# Editing a minibinder against an LprI family protein

The target was a lysozyme inhibitor LprI family protein from Qipengyuania, possibly a single domain of it: MKKLSLVIAASALLFGHSAFAKDGVESIFADEQLSVGQQYSQAADYCANDAYPNEFNCAQALSKRAEAQLAMAVRKYEQVAMLVSNEENSKCSADADVEGSPQCNGADIVTDLMESQRAWELYRSHHCSLEARNSLGGWGASANYWLCNARLIGNRLRNLQAIFRFYETQFEVQ

The starting design was a minibinder of 82 residues: MELSHLEEAKKILEEAKDLDEEDKEDAVEKAGGQMIIYLHQNFGADDDADELVNEIKEIADHFEDVDDAIEILLEIIEELLS

Predicted complex (target, then binder):
């Protein structure tokens, strides 16, 4: 769908650095005691304490940061999942019924990752639309949608990190 | 593919044409918010979508004539629906 460029008629220059440069948000992400889920939850709460237009800009920047981090994480974990799947397949012996090891007919970790991520994206989109409907519908709805998005991504990142932590150790992938 | 937020924005603005000025101003803000959610759902964190978000916000916040703002936002909606 290429209509976006035609509709904007906007200048080609991208603006957008000041909206995210709030000191409190960067301090939250610098705190190594917090999990990534806690970081996004606290940053979203920080954004929500500002009045428009600061809340709007803060929420937009936080959501953009969260989506970039998730995209990077999913690409990394897809690579780790491929390594795990390849190693498990290389160890397969058809009809090795006396072994207690993972089955050659078992679930493919790559498929499970990608299918779970697709289902989660659908859930996130609808859930955050539901949360946005509780506001008055204006800029508050947009901000609430973005803050919901950031919180859910933080939680998803936390869960993915927990799942793949042991595999990263096995393959020395960081 | 998900047009519920965008179609809601269209309905808000079309119904606003018959309202008084204060209610028209509320409608412009409400429709702007719905349009922004639609853009995020369909384009995500795309830079071109972010520019359109900023344009919608500028139109809704700094109009000289609320009827002009309504018309401009409706034109944007029609382009997105087509």
């Amino acid at each position: 769908m290429k209509k976006l460029s035609l509709v904007i008629a906007a200048s080609a220059l991208l603006f957008g650095h000041s909206a995210f440069a709030k000191d409190g948000v960067e301090s939250i992400f610098a705190d190594e005691q917090l999990s990534v889920g806690q970081q996004y939850s606290q940053a979203a709460d920080y954004c929500a304490n500002d009045a428009y237009p600061n809340e709007f800009n803060c929420a937009q920047a936080l959501s953009k940061r969260a989506e970039a981090q998730l995209a990077m994480a999913v690409r990394k974990y897809e690579q780790v999942a491929m390594l795990v799947s390849n190693e498990e397949n290389s160890k397969c012996s058809a009809d090795a019924d006396v072994e207690g090891s993972p089955q050659c007919n078992g679930a493919d970790i790559v498929t499970d990752l990608m299918e779970s991520q697709r289902a989660w994206e659908l859930y996130r989109s609808h859930h955050c639309s539901l949360e946005a409907r509780n506001s008055l519908g204006g800029w508050g709805a947009s901000a609430n949608y973005w803050l919901c998005n950031a919180r859910l991504i933080g939680n998803r990142l936390r869960n993915l990190q927990a799942i793949f932590r042991f595999y990263e150790t096995q393959f020395e992938v960081q | 593919m998900e047009l519920s937020h965008l179609e809601e924005a269209k309905k808000i603005l079309e119904e606003a044409k018959d309202l008084d000025e204060e209610d028209k101003e509320d409608a412009v803000e409400k429709a702007g918010g719905q349009m922004i959610i639609y853009l995020h759902q369909n384009f995500g964190a795309d830079d071109d979508a972010d520019e359109l978000v900023n344009e919608i916000k500028e139109i809704a916040d700094h109009f000289e004539d609320v009827d002009d703002a309504i018309e401009i936002l409706l034109e944007i909606i029609e382009e997105l629906l087509s």

The site on the target was mostly helical. It combined an aromatic patch (Y52, F56, W139, Y145 and W146) with several serines (S125, S129 and S142) and the charged residues K64 and E67. The binder laid its second and third helices across this surface, while its first helix reached toward S129.

All structures and binding effects described here were computed, and none was measured. Each trial edited the incumbent, meaning the best design so far, and was compared with it.

## 1. A45->S

Binder A45, in the loop between helices 2 and 3, packed against target E67 and hydrogen-bonded to it through the backbone. After A45->S, the predicted affinity was about the same, and the starting design remained the incumbent.

Serine kept the backbone bond, added a side-chain bond to E67 and packed against target K64. Elsewhere, binder K57 and D61 lost their hydrogen bonds to target Y52, so gains and losses may have cancelled.

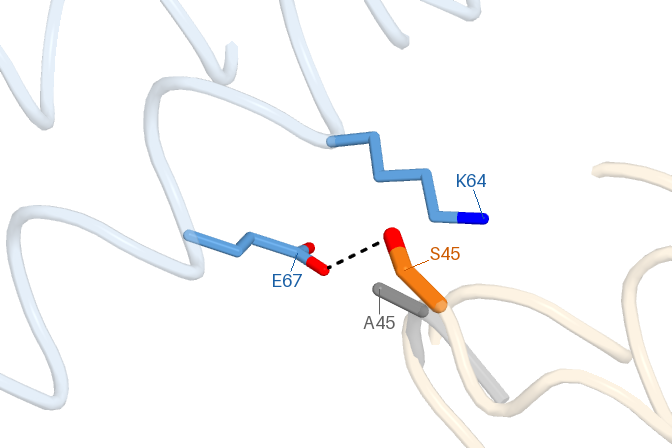
A45->S beside target K64 and E67, with the old side chain in gray, the new one in orange and target residues in blue. Throughout, dashed lines are the polar contacts of just the one model drawn; the text follows the consensus of the predictions, so the two can differ.

## 2. S82->Q

S82, the binder's last residue, only grazed target K3. With S82->Q in place, the binder was predicted to hold the target much as before, and the edit was not kept.

Glutamine found no lasting partner. A chain end this far out on the rim probably contributed little with either side chain.

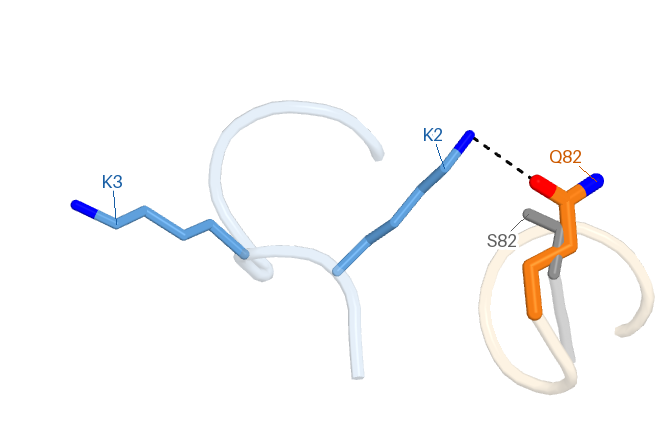
S82->Q with target K2 and K3.

## 3. I36->V

Binder I36, on helix 2, packed against target F56, W139, S142 and W146. The computed effect of I36->V on binding was positive, and this variant became the incumbent.

Valine, shorter by one carbon, gave up W139 but kept the other partners. On helix 3, binder K57 moved its hydrogen bond from target Y52 to N57, and binder D61 gained packing against Y52. The smaller hydrophobic side chain may have let both helices settle more comfortably against the aromatic patch.

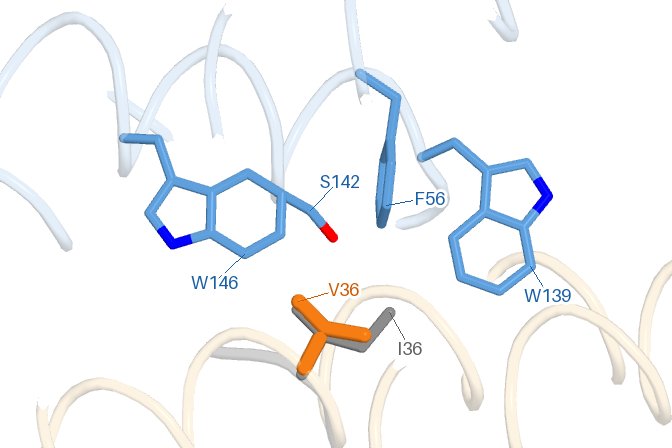
I36->V among target F56, W139, S142 and W146.

## 4. H5->L

Binder H5, on helix 1, hydrogen-bonded to target S129. H5->L weakened the predicted affinity and was discarded.

The variant could not be placed on the target with confidence, so its contacts could not be read. Leucine's side chain cannot hydrogen-bond to a serine hydroxyl, which makes the loss of that link a plausible cause.

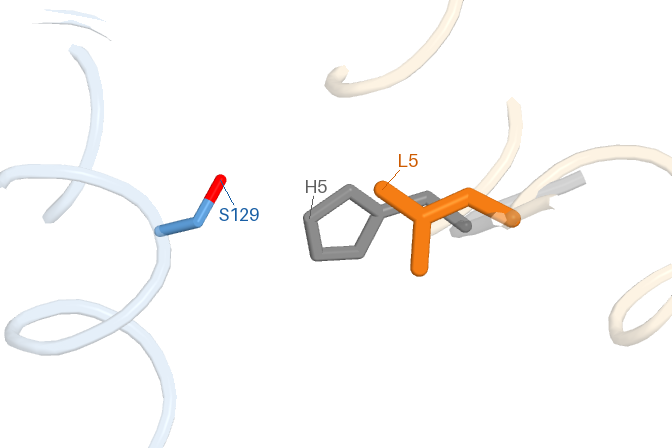
H5->L next to target S129.

## 5. A45->K

In the incumbent, binder A45 packed against target K64 and still made its backbone bond to E67. Modelled binding after A45->K was comparable to the incumbent's, which stayed in place.

Lysine might have paired with the acidic E67, but it made no persistent contact with the target. Since serine had also been neutral, this loop position appeared tolerant, with little riding on its own contacts.

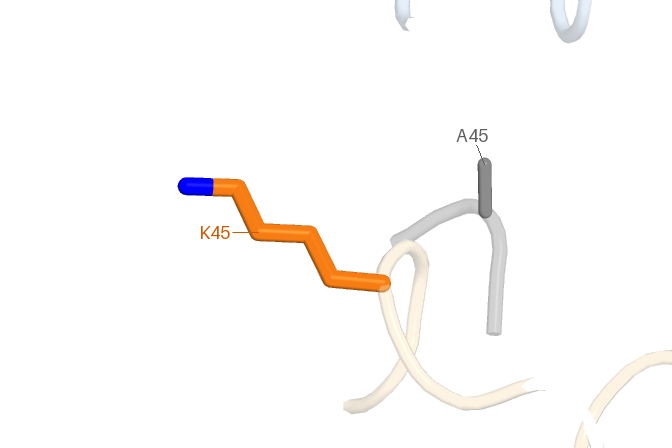
A45->K with the old binder laid onto the new pose, and no target residue close enough to draw.

## 6. G33->N

Binder G33, on helix 2, made a backbone hydrogen bond to target S142. After G33->N, the predicted affinity was far lower, and the edit was dropped.

No reliable pose emerged. Glycine has no side chain and so lets a helix come very close to its partner. Asparagine probably found no room against the target stretch leading into S142.

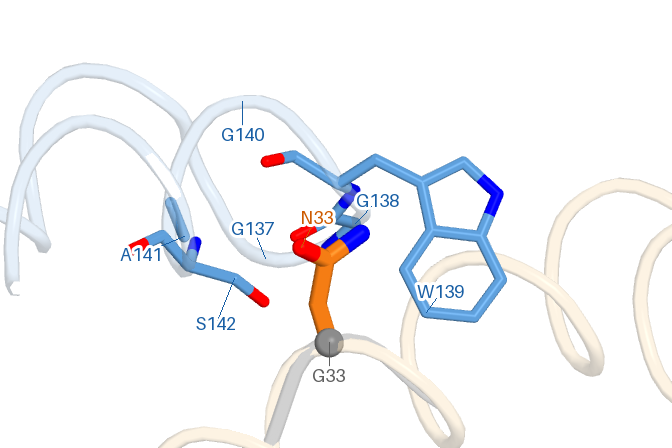
G33->N with the variant laid onto the earlier design's pose, beside target G137 through S142.

## 7. Q41->E

Binder Q41, on helix 2, hydrogen-bonded to target S125 and S129 and packed against Y145. With Q41->E, the binder was predicted to bind more loosely, so the incumbent stood.

Glutamate kept the S129 bond and the Y145 packing but lost S125, while binder V53 gained packing against target W146. Glutamine's amide both donates and accepts hydrogen bonds, whereas a carboxylate only accepts and is costly to bury. Either difference could account for the decline.

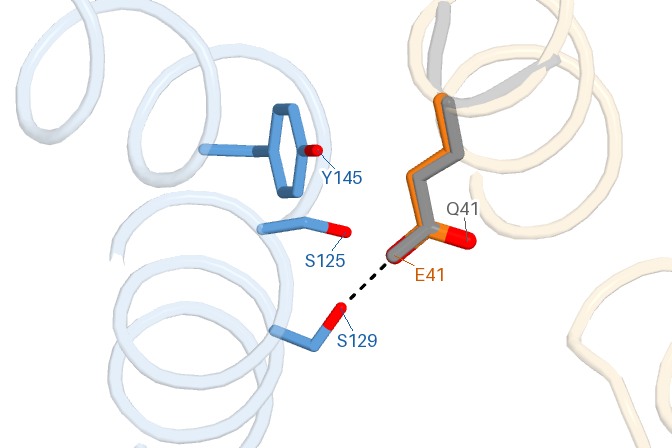
Q41->E with the old binder laid onto the new pose, near target S125, S129 and Y145.

## 8. E2->N

Binder E2, near the start of the chain, formed a salt bridge with target R133. The effect of E2->N on predicted binding was favorable, and the edit joined I36->V in the incumbent.

Asparagine gave up the salt bridge and merely brushed target H126. However, binder H5 now packed against target S129, and binder Q41 gained a hydrogen bond to the backbone of S125. Exposed salt bridges are often worth little, and releasing this one may have let these neighbors seat better.

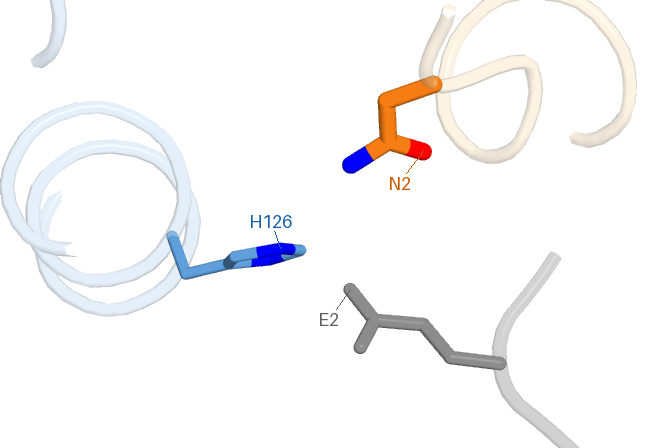
E2->N with the old binder laid onto the new pose, beside target H126.

## 9. H5->Y

Binder H5 now both hydrogen-bonded to target S129 and packed against it. H5->Y lowered the expected affinity and was not carried forward.

Tyrosine kept both interactions and also bonded to the S129 backbone, but the pose shifted. Binder A45 gained packing against target E67, while binder Q41 lost its bonds to S129 and the S125 backbone. The longer ring seemed to gain its own contact at Q41's expense, suggesting that size mattered here as well as polarity.

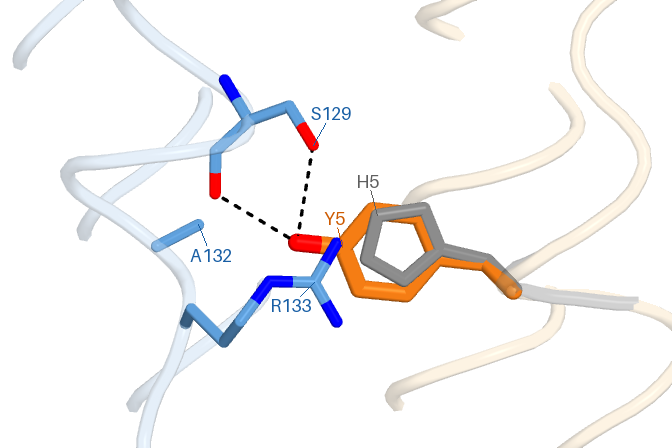
H5->Y with the old binder laid onto the new pose, near target S129, A132 and R133.

## 10. E29->A

Binder E29, on helix 2, packed against target W139. Computed binding after E29->A was reduced relative to the incumbent, and glutamate was retained.

Alanine made only glancing contact with target G138 and W139. Although glutamate is charged at its tip, its nonpolar stem can lie against a tryptophan ring, and alanine was probably too short to do the same.

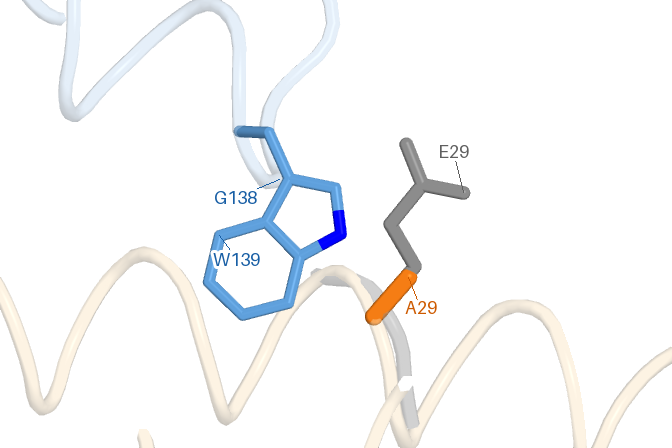
E29->A beside target G138 and W139.

## 11. H40->S

Binder H40, on helix 2, hydrogen-bonded to target S63, E67 and W146 and packed against E67, Y145 and W146. After H40->S, the predicted affinity was far higher, and the incumbent now carried E2->N/I36->V/H40->S.

Serine lost S63 and E67 but kept the packing on both aromatic rings and a hydrogen bond to W146. Binder A45 gained packing against target K64 and E67, and binder V53 against F56. Histidine may have been too bulky despite its many contacts, with the small hydroxyl allowing a closer fit while still satisfying W146.

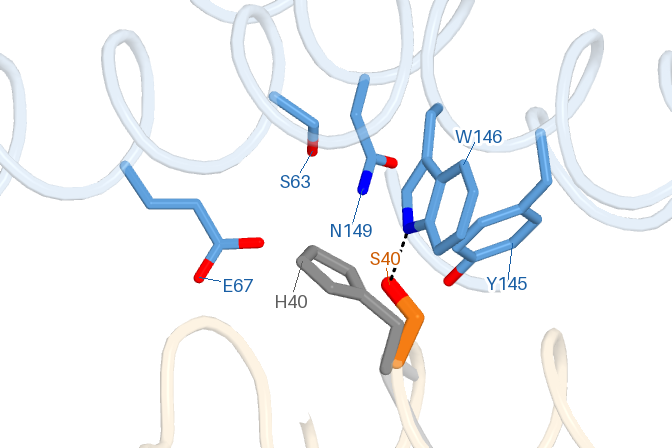
H40->S among target S63, E67, Y145, W146 and N149.

## 12. Q41->V

Binder Q41 hydrogen-bonded to target S129 and to both the side chain and backbone of S125, and it packed against Y145. The Q41->V variant was modelled as the looser binder and was set aside.

Valine kept only the Y145 packing, and binder S40 lost its packing against target W146. Both replacements for Q41 had lost S125, which suggested that the position needed the reach and hydrogen bonding of a neutral amide.

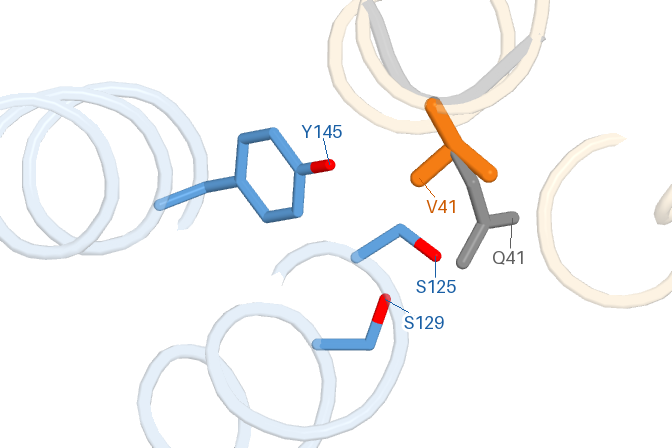
Q41->V with the old binder laid onto the new pose, near target S125, S129 and Y145.

## 13. H5->L

This edit from trial 4 was repeated on the current incumbent, where binder H5 bonded to and packed against target S129. The computed effect of H5->L was strongly negative, and histidine stayed.

Leucine held no stable contact with the target, and binder V53 slipped from target F56 to W146. Taken with the tyrosine result, this suggested that histidine's compact polar ring could reach S129 without disturbing the rest of the interface.

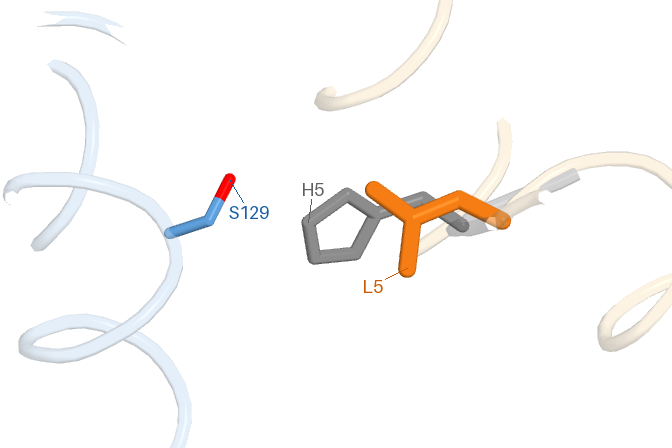
H5->L beside target S129.

## 14. E29->S

Binder E29 still rested against target W139. E29->S weakened the predicted affinity, leaving the incumbent unchanged.

Like alanine, serine only skimmed target G138 and W139. Adding a hydroxyl did not restore the packing, so length seemed more important than polarity alone, although a role for glutamate's charge could not be excluded.

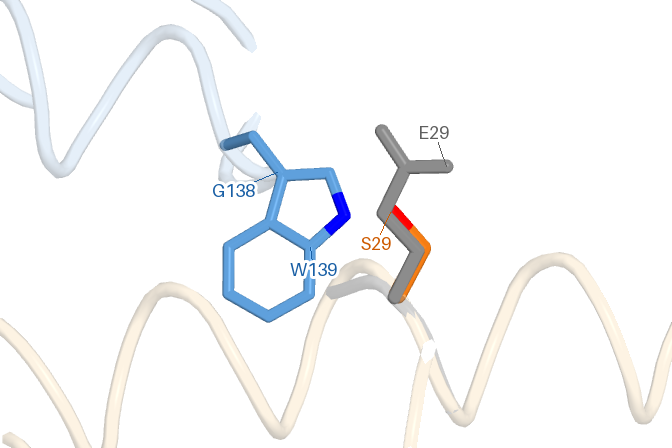
E29->S beside target G138 and W139.

## 15. V53->Y

Binder V53, on helix 3, packed against target F56. Modelled binding after V53->Y fell far below the incumbent's, and the edit was rejected.

Tyrosine packed against target W146 instead. Binder V36 lost target F56 and S142 while gaining W139, and binder A45 lost K64. The large ring probably crowded the aromatic patch and pushed its neighbors out of position.

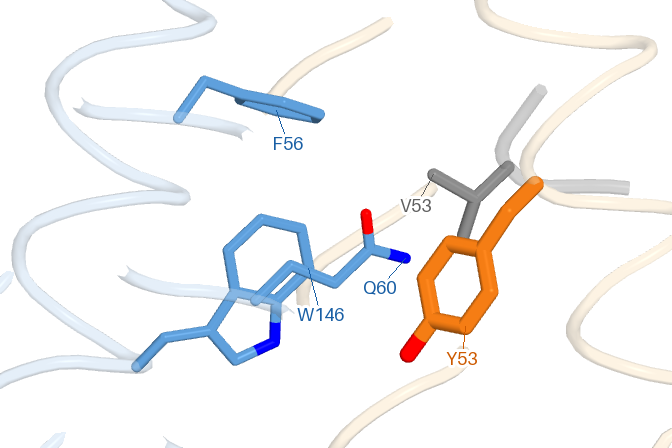
V53->Y among target F56, Q60 and W146.

## The final design

The best design overall carried E2->N/I36->V/H40->S. It had a confidently modelled interface and was predicted to bind far better than the starting design.

Its sequence was: MNLSHLEEAKKILEEAKDLDEEDKEDAVEKAGGQMVIYLSQNFGADDDADELVNEIKEIADHFEDVDDAIEILLEIIEELLS

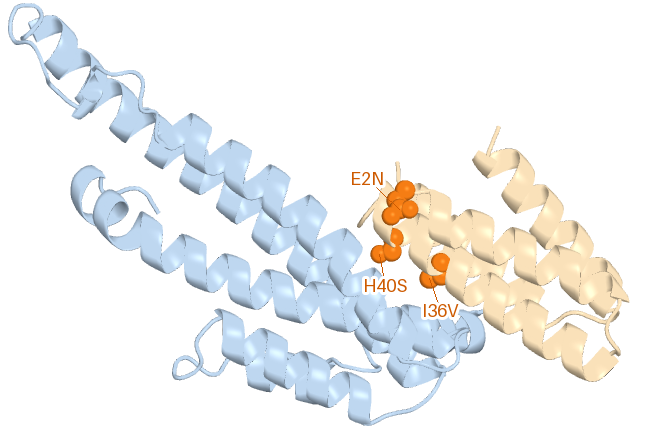
The whole final complex, with the target in pale blue, the binder in pale orange and side chains that differ from the start as orange spheres.

## What this target wants from a binder

The predictions favored a close fit of small side chains against the target's aromatic patch. That meant binder G33 at S142, V36 against F56 and W146, S40 bonded to W146, and V53 against F56. Larger residues fared worse at each of these positions, while position 29 preferred the long glutamate beside W139.

At target S125 and S129, the predictions favored well-matched polar groups: histidine at binder position 5 and glutamine at 41. Asparagine was preferred to glutamate at position 2, and positions 45 and 82 tolerated the edits tried. Binder I37 packed against target Y145, D50 paired with K64, and K57, A60 and D61 surrounded W139, but these were never edited, so their importance remained untested.

The changes to avoid were added bulk at 33 or 53, shortening at 29, leucine or tyrosine at 5, and an acidic or hydrophobic replacement at 41. Extra contacts at the edited residue did not ensure better predicted binding, and each edit that was kept gave up a contact while its neighbors gained others.